Mutating a minibinder against a bacterial surface antigen domain protein

The surface this binder covers is made mostly of β-strands, rich in aromatic and aliphatic side chains, with a polar loop alongside. It belongs to a bacterial surface antigen (D15) domain-containing protein from Sphingobacteriaceae.

Target sequence: MKKIIITLMLITSTLSAFSQKKLIKKLFSSDTTRHNSFLPVPLFGYSQEAGFEFGAVGIYSFYIDKADTIIRASQVYGVAYTSTKGVTQISARGDIWSKKNKWHHIYEARFSNTPFNFYGLGNQTLRADEDLITQKRYRFNTEIERQLTKSYYPGLGVEFESLNFKDREAGGIFDTESQAPLFDKDGGRFLLLKLTQLLDTRNSNTYTTKGFYTRLRYGYAPNLFGGNNFTGNLFTADARYFYTPTKKLTIGSQLFYETISSKNEIPFYLLRQLGNDQIMRGYYLGRYRDRNYLALQAELRLRLIDRLGLVAFGGTGSTYGKDANVTQNLKPNYGIGTRIFFDLDKSLALRLDYGWGEKPTGEKRISGLYISLGESF

Starting binder, a helical minibinder of 69 residues: SAFYEMRSGYKNAPEMAYAYEEMGITVIQLMELEKKKRAGTLTEEDEKEMKRLLARFFILMLEFFLAFQ

Modelled complex:
Amino acid sequence: MKKIIITLMLITSTLSAFSQKKLIKKLFSSDTTRHNSFLPVPLFGYSQEAGFEFGAVGIYSFYIDKADTIIRASQVYGVAYTSTKGVTQISARGDIWSKKNKWHHIYEARFSNTPFNFYGLGNQTLRADEDLITQKRYRFNTEIERQLTKSYYPGLGVEFESLNFKDREAGGIFDTESQAPLFDKDGGRFLLLKLTQLLDTRNSNTYTTKGFYTRLRYGYAPNLFGGNNFTGNLFTADARYFYTPTKKLTIGSQLFYETISSKNEIPFYLLRQLGNDQIMRGYYLGRYRDRNYLALQAELRLRLIDRLGLVAFGGTGSTYGKDANVTQNLKPNYGIGTRIFFDLDKSLALRLDYGWGEKPTGEKRISGLYISLGESF
Amino acid sequence: SAFYEMRSGYKNAPEMAYAYEEMGITVIQLMELEKKKRAGTLTEEDEKEMKRLLARFFILMLEFFLAFQ
Repeated sequence: MKKIIITLMLITSTLSAFSQKKLIKKLFSSDTTRHNSFLPVPLFGYSQEAGFEFGAVGIYSFYIDKADTIIRASQVYGVAYTSTKGVTQISARGDIWSKKNKWHHIYEARFSNTPFNFYGLGNQTLRADEDLITQKRYRFNTEIERQLTKSYYPGLGVEFESLNFKDREAGGIFDTESQAPLFDKDGGRFLLLKLTQLLDTRNSNTYTTKGFYTRLRYGYAPNLFGGNNFTGNLFTADARYFYTPTKKLTIGSQLFYETISSKNEIPFYLLRQLGNDQIMRGYYLGRYRDRNYLALQAELRLRLIDRLGLVAFGGTGSTYGKDANVTQNLKPNYGIGTRIFFDLDKSLALRLDYGWGEKPTGEKRISGLYISLGESF
Repeated sequence: SAFYEMRSGYKNAPEMAYAYEEMGITVIQLMELEKKKRAGTLTEEDEKEMKRLLARFFILMLEFFLAFQ
């Protein structure tokens, strides 16, 4: 973990000494030509899951066909970061646009080491049952989307994942001597065959004020690896709508739904998890986990002045399974936030959110602080 | 975490580079204190230092973004 930070600091120092003038000129120019570019970007933030995050992103942009006046820029990103709680990630992504945006190719590779608290399964876990474990995850994904209209992009994909668990607490649920009934404590691997559909009429990806977005994903994991490895179905739906009744006020809404199913028992690490810095903000990610997850939220976004925004949000969500319907044990969510806009052209902001959730019996009200970049949805 | 676009954002690069490097040092110091906390060896003086470093990291983060103007 310290090696990643030291490497990032050395790279930053070298860039400062070697190419600051070049980089500064590129960043301040209004370049309208279609040429290759490279942009190093610092990464930092805060969440209750990770603590303080520190890292960097390298973004390389280019055009497959520079003569094409409508082609979108293709990009390759490299990401490396660590955090004070030990979350570490190295990843790469490619977004490749063909001539006239006919095809969009997506490539992803991610390697992560994630210490986290496990609380058991279901919708009513106890804080006292907290058990620390570390997940190592390898993810490879490739997708191809076809632009059928300016707003509609169906696609196909293949994803591979491998997960392992380490740093087991003595006497905990993951201890090799434990008799706790938890399926597949050691991890596993699976391959997903995916179908996707995207309908996107949003006026901006970075600060949406108008339009709607709907992404549907279906994945099938065939029985390729045997044993306890996952085989079954995964479905995700993400629908968003934005409306701006006055120049300074935007109302955003989102419905998010995930389900996983199998003829076999589903590993705990593949169950759908409630709570993060974007949806059901304030809940610890994975405190509640089950086969199904549904969340609804709405957010009021007030742009007080060009550089400052205030938000308020509210919503509800639940994880649920075979023995309970979606309305049993619905979880409340509400909060406030600020946006400090550092790029007025794209309306990119430093985001600070504070969210509250339910008050479980015998516990403090669930809440959490998030510091990140960009809007939550 | 999302990939971020920061075009035309580095107006005060030396000040931003300094803040970024100081944030890295602060994270290393915080990681050492987290090890002590997990091991149960965190002293009262260590707790005060941890609070100071958390505040310092937040201040450096704000300085980075204010210099971005």

All structures and effects on binding described here come from computer modelling, not from measurement. Each variant is made from, and compared with, the best design so far, called the template.

Variant 1. Q: How does valine in place of Met6, in helix 1, affect the binder's recognition of the target? A: Predicted recognition looks essentially the same. The binder cannot be placed reliably on the target with either the long methionine or the short, branched valine, so there are no contacts to compare. The starting design remains the template.

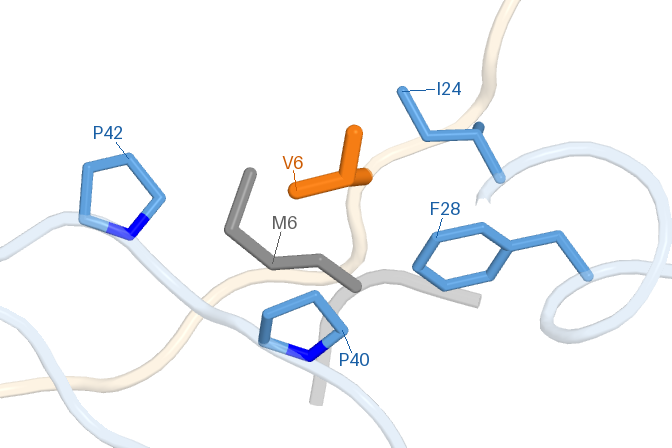
Valine in place of Met6 near target Ile24, Phe28, Pro40 and Pro42, with the old binder laid onto the new pose, the old side chain gray, the new one orange and target residues blue. These views use one predicted model apiece and draw its polar contacts as dashes; the text goes by what most predictions agree on, which may be fewer bonds.

Variant 2. Q: Briefly, what does valine in place of Phe65, in helix 3, do to binding? A: It improves predicted binding. Where the template has no dependable placement, this variant settles with Val65 against target Phe44, Phe342 and Leu350. A compact hydrophobic side chain may fit among these bulky neighbours more easily than another ring. Val65 is carried forward.

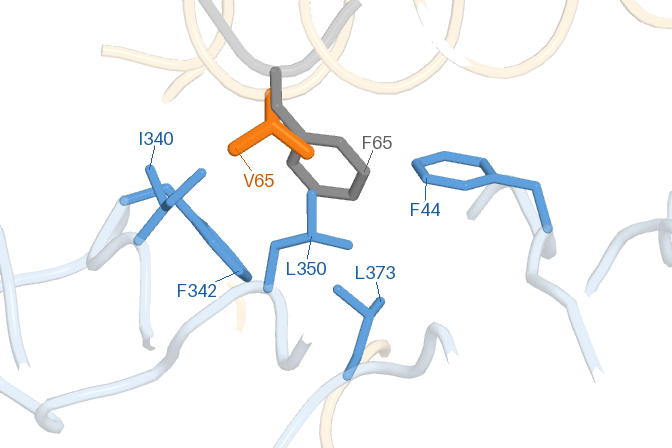
Valine in place of Phe65, with target Phe44, Ile340, Phe342, Leu350 and Leu373.

Variant 3. Q: Would phenylalanine in place of Arg7, in helix 1, be a step backward? A: No, it is a predicted step forward. Arg7 only grazes target Asp343, whereas Phe7 rests on target Pro42. The binder shifts, and its Met6 gains contact with target Pro40 and Pro42. Aromatic rings pair well with proline rings, which plausibly helps seat this helix. Phe7 joins the template.

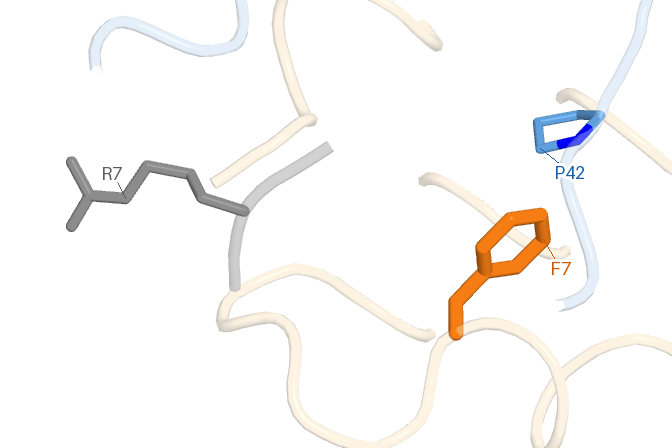
Phenylalanine in place of Arg7 beside target Pro42, with the old binder laid onto the new pose.

Variant 4. Q: What happens to recognition with proline in place of Gly24, in helix 2? A: Predicted recognition suffers badly. Gly24 brushes target Phe54, while Pro24 presses against both Phe54 and target Met9. Binder Met6 picks up target Ser16, but Met6 and Phe7 both leave target Pro42, and binder Val27 leaves Phe54. Proline lacks the backbone hydrogen that a helix needs, so it probably distorts helix 2 and unsettles the surrounding contacts. The template keeps Gly24.

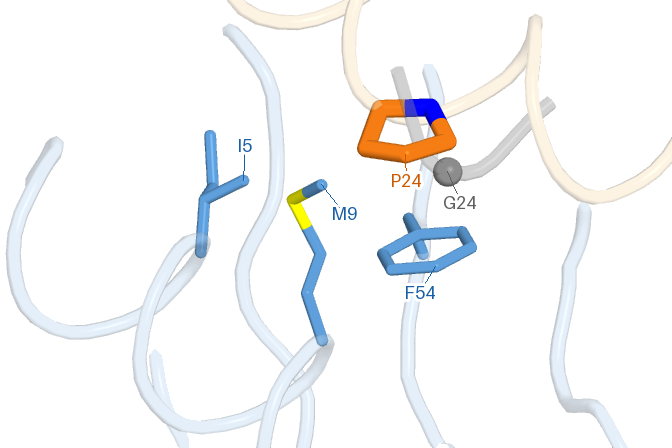
Proline in place of Gly24, with target Ile5, Met9 and Phe54.

Variant 5. Q: In short, what do alanine in place of Ile28, in helix 2, and leucine in place of Met61, in helix 3, do to binding? A: They severely impair predicted binding. In the template, Ile28 makes no consistent target contact, while Met61 lies against target Phe44, Gly45, Phe52 and Ile371. The variant has no reliable placement at all. Branched leucine may fit poorly where flexible methionine sits, or alanine may weaken the binder's own fold; the two effects cannot be separated. Neither mutation is kept.

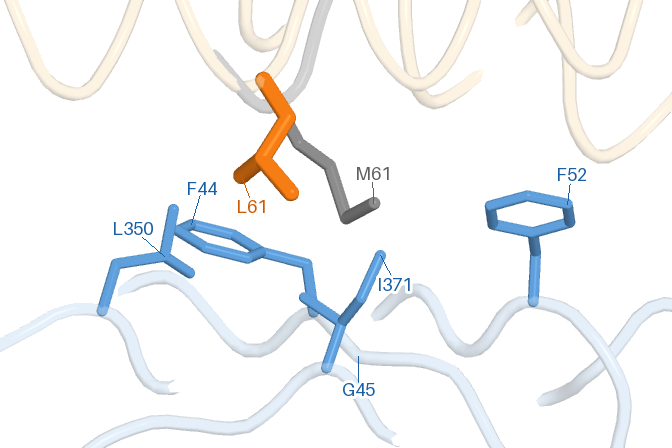
Leucine in place of Met61, with target Phe44, Gly45, Phe52, Leu350 and Ile371.

Variant 6. Q: Would tyrosine in place of Phe3, in helix 1, together with phenylalanine in place of Leu62, in helix 3, set the binder back? A: Yes, modelled binding worsens. Phe3 has no steady partner, while Tyr3 meets target Met9 and Thr12. Leu62 skims target Ile340 and Leu350, while Phe62 sits firmly against Ile340 and Leu352. The added contacts do not explain the decline, and neither mutation can be blamed alone. The template is unchanged.

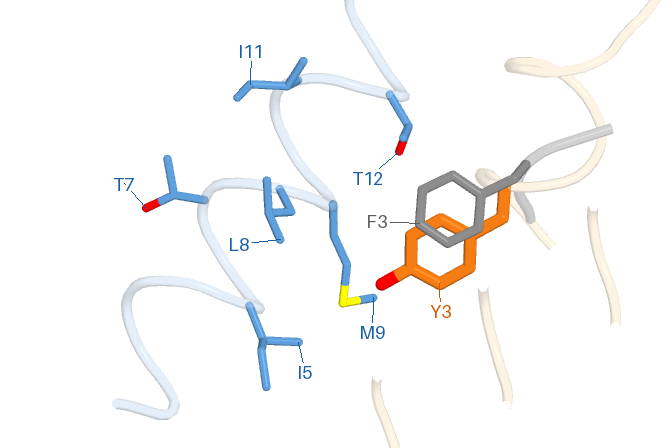
Tyrosine in place of Phe3, with target residues including Leu8, Met9 and Thr12.

Variant 7. Q: How well does the binder recognise the target with lysine in place of Ser8, in the loop after helix 1? A: Predicted recognition improves. Ser8 has no lasting contact with the target, and Lys8 only just reaches target Ile24. Meanwhile, binder Arg38 loses its hydrogen bond to the backbone of target Lys85. These changes offer no clear reason for the gain. Lys8 is carried forward.

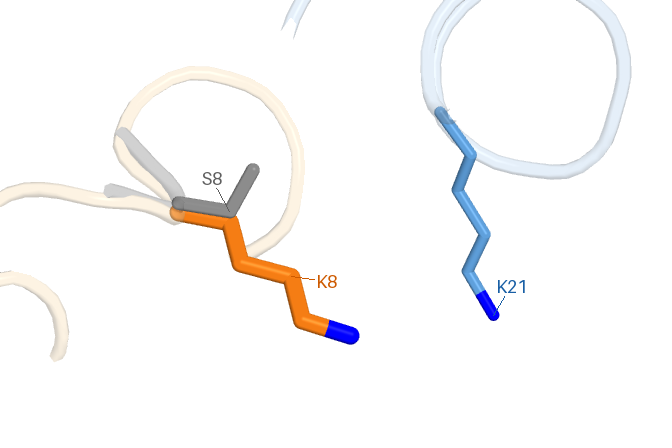
Lysine in place of Ser8 near target Lys21, with the old binder laid onto the new pose.

Variant 8. Q: Briefly, what does valine in place of Tyr20, in helix 2, mean for binding? A: It greatly impairs computed binding. Tyr20 lies against target Pro42 and Phe54 and hydrogen-bonds to the backbone of target Gly55. With valine, the binder no longer finds a well-defined position. Valine has neither the ring nor the hydroxyl, so it likely removes an anchor that combines packing with a directional bond. Tyr20 stays.

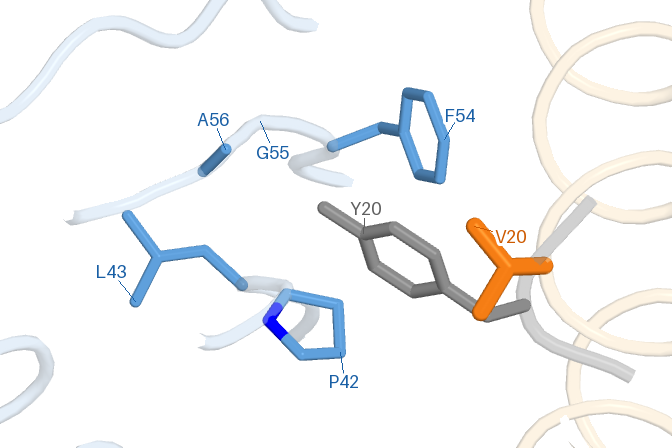
Valine in place of Tyr20, with target Pro42, Leu43, Phe54, Gly55 and Ala56.

Variant 9. Q: Would phenylalanine in place of Leu30, in helix 2, be a step backward? A: Yes, predicted binding worsens sharply. Both side chains touch Thr84 in a target loop, but the binder shifts: its Met6 loses target Val41, and its Val27 loses target Phe54. The larger, rigid ring may lever the binder out of position. The template keeps Leu30.

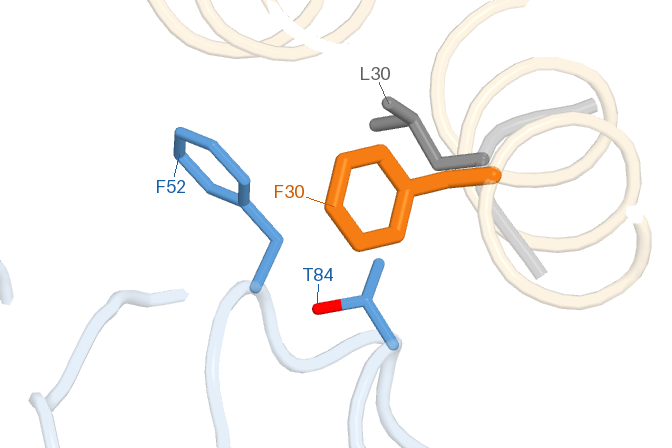
Phenylalanine in place of Leu30, with target Phe52 and Thr84.

Variant 10. Q: What is the effect on recognition of methionine in place of Phe3, in helix 1? A: Recognition is predicted to suffer. In the current template Phe3 rests against target Met9 and Thr12, and Met3 has the same partners, so the contacts leave the loss unexplained. Phe3 is retained.

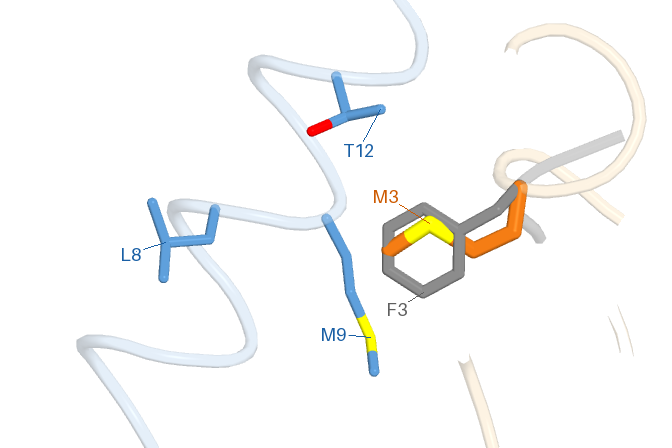
Methionine in place of Phe3, with target Leu8, Met9 and Thr12.

Variant 11. Q: In brief, what do alanine in place of Leu30, in helix 2, and tyrosine in place of Phe68, in the loop after helix 3, do to binding? A: They improve modelled binding. Ala30 keeps target Thr84 and adds target Phe52, while Tyr68 lies on target Phe342 just as Phe68 does. Binder Thr26 and Met50 also gain Phe52, and binder Glu34 gains Thr84, although binder Met61 loses Phe52 and Val65 loses target Phe44. A smaller residue at position 30 may let helix 2 come closer, consistent with the result for phenylalanine there, but neither mutation is tested alone. Both enter the template.

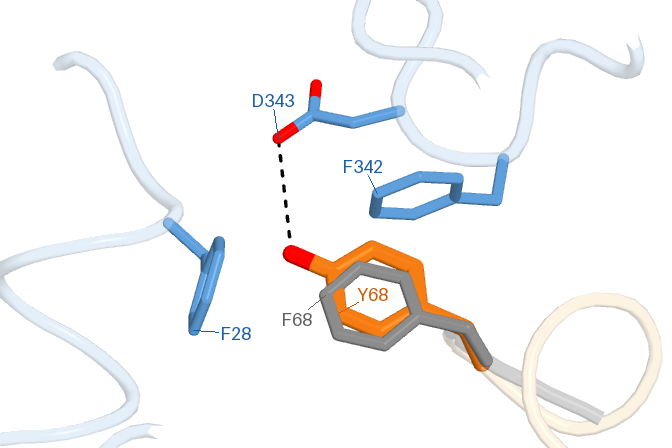
Tyrosine in place of Phe68, with target Phe28, Phe342 and Asp343.

Variant 12. Q: Would glutamine in place of Arg38, in helix 2, cost the binder ground? A: No, in the prediction it is more like standing still. Arg38 leans on target Leu132, whereas the shorter Gln38 finds no regular partner. The binder shifts and its Leu62 gains target Ile340, perhaps offsetting the loss. The template keeps Arg38.

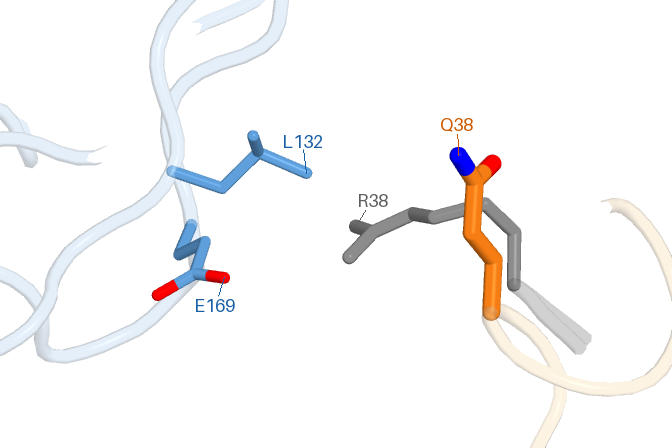
Glutamine in place of Arg38, with target Leu132 and Glu169.

Variant 13. Q: How does tyrosine in place of Gly24, in helix 2, affect recognition? A: Predicted recognition looks about the same. Tyr24 settles against target Phe54, which glycine hardly reaches. As the binder shifts, its Leu62 gains target Ile340, but its Glu34 and Arg38 lose target Thr84 and Leu132, respectively. Bulk seems tolerable here, suggesting that proline's penalty comes from its effect on the backbone. Gly24 stays.

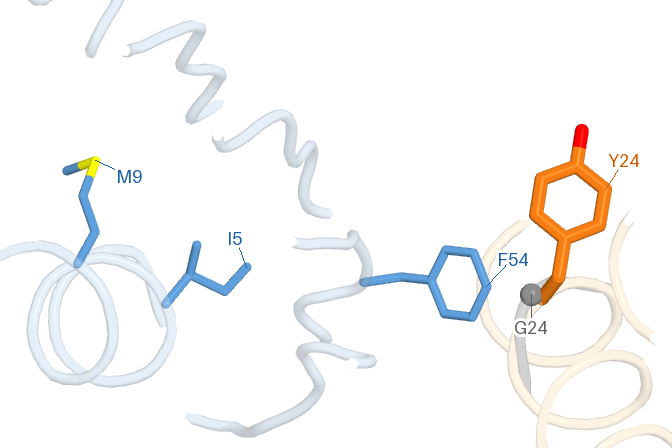
Tyrosine in place of Gly24, with target Ile5, Met9 and Phe54.

The best design overall is variant 11, which carries Phe7, Lys8, Ala30, Val65 and Tyr68. Its predicted binding is far better than that of the start, and its interface is modelled with confidence.

Final sequence: SAFYEMFKGYKNAPEMAYAYEEMGITVIQAMELEKKKRAGTLTEEDEKEMKRLLARFFILMLEFVLAYQ

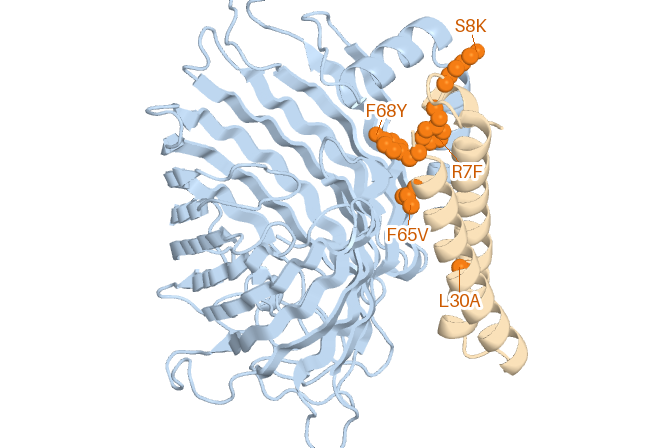
The final complex, with the target pale blue, the binder pale orange and side chains that differ from the start as orange spheres.

The predictions favour a largely hydrophobic binder face spread over three helices. In helix 1, they favour nonpolar Met6 and aromatic Phe7 around target Pro42. In helix 2, Tyr20 supplies both a ring and a hydrogen bond, Met23 and Val27 cover target Phe54, and Ala30, Met31 and Glu34 meet target Thr84. In helix 3, hydrophobic Met50, Leu53, Leu54 and Phe57 gather around target Phe52, Met61 and Phe64 cover target Phe44, and compact Val65 meets target Phe342.

The predictions also favour phenylalanine over methionine at binder position 3, lysine over serine at 8, and small Ala30 paired with Tyr68. They argue against proline at 24, phenylalanine at 30 or 65, valine at 20, and the pairs Ala28 with Leu61 and Tyr3 with Phe62. Against this target, an extra contact does not by itself mean better predicted binding.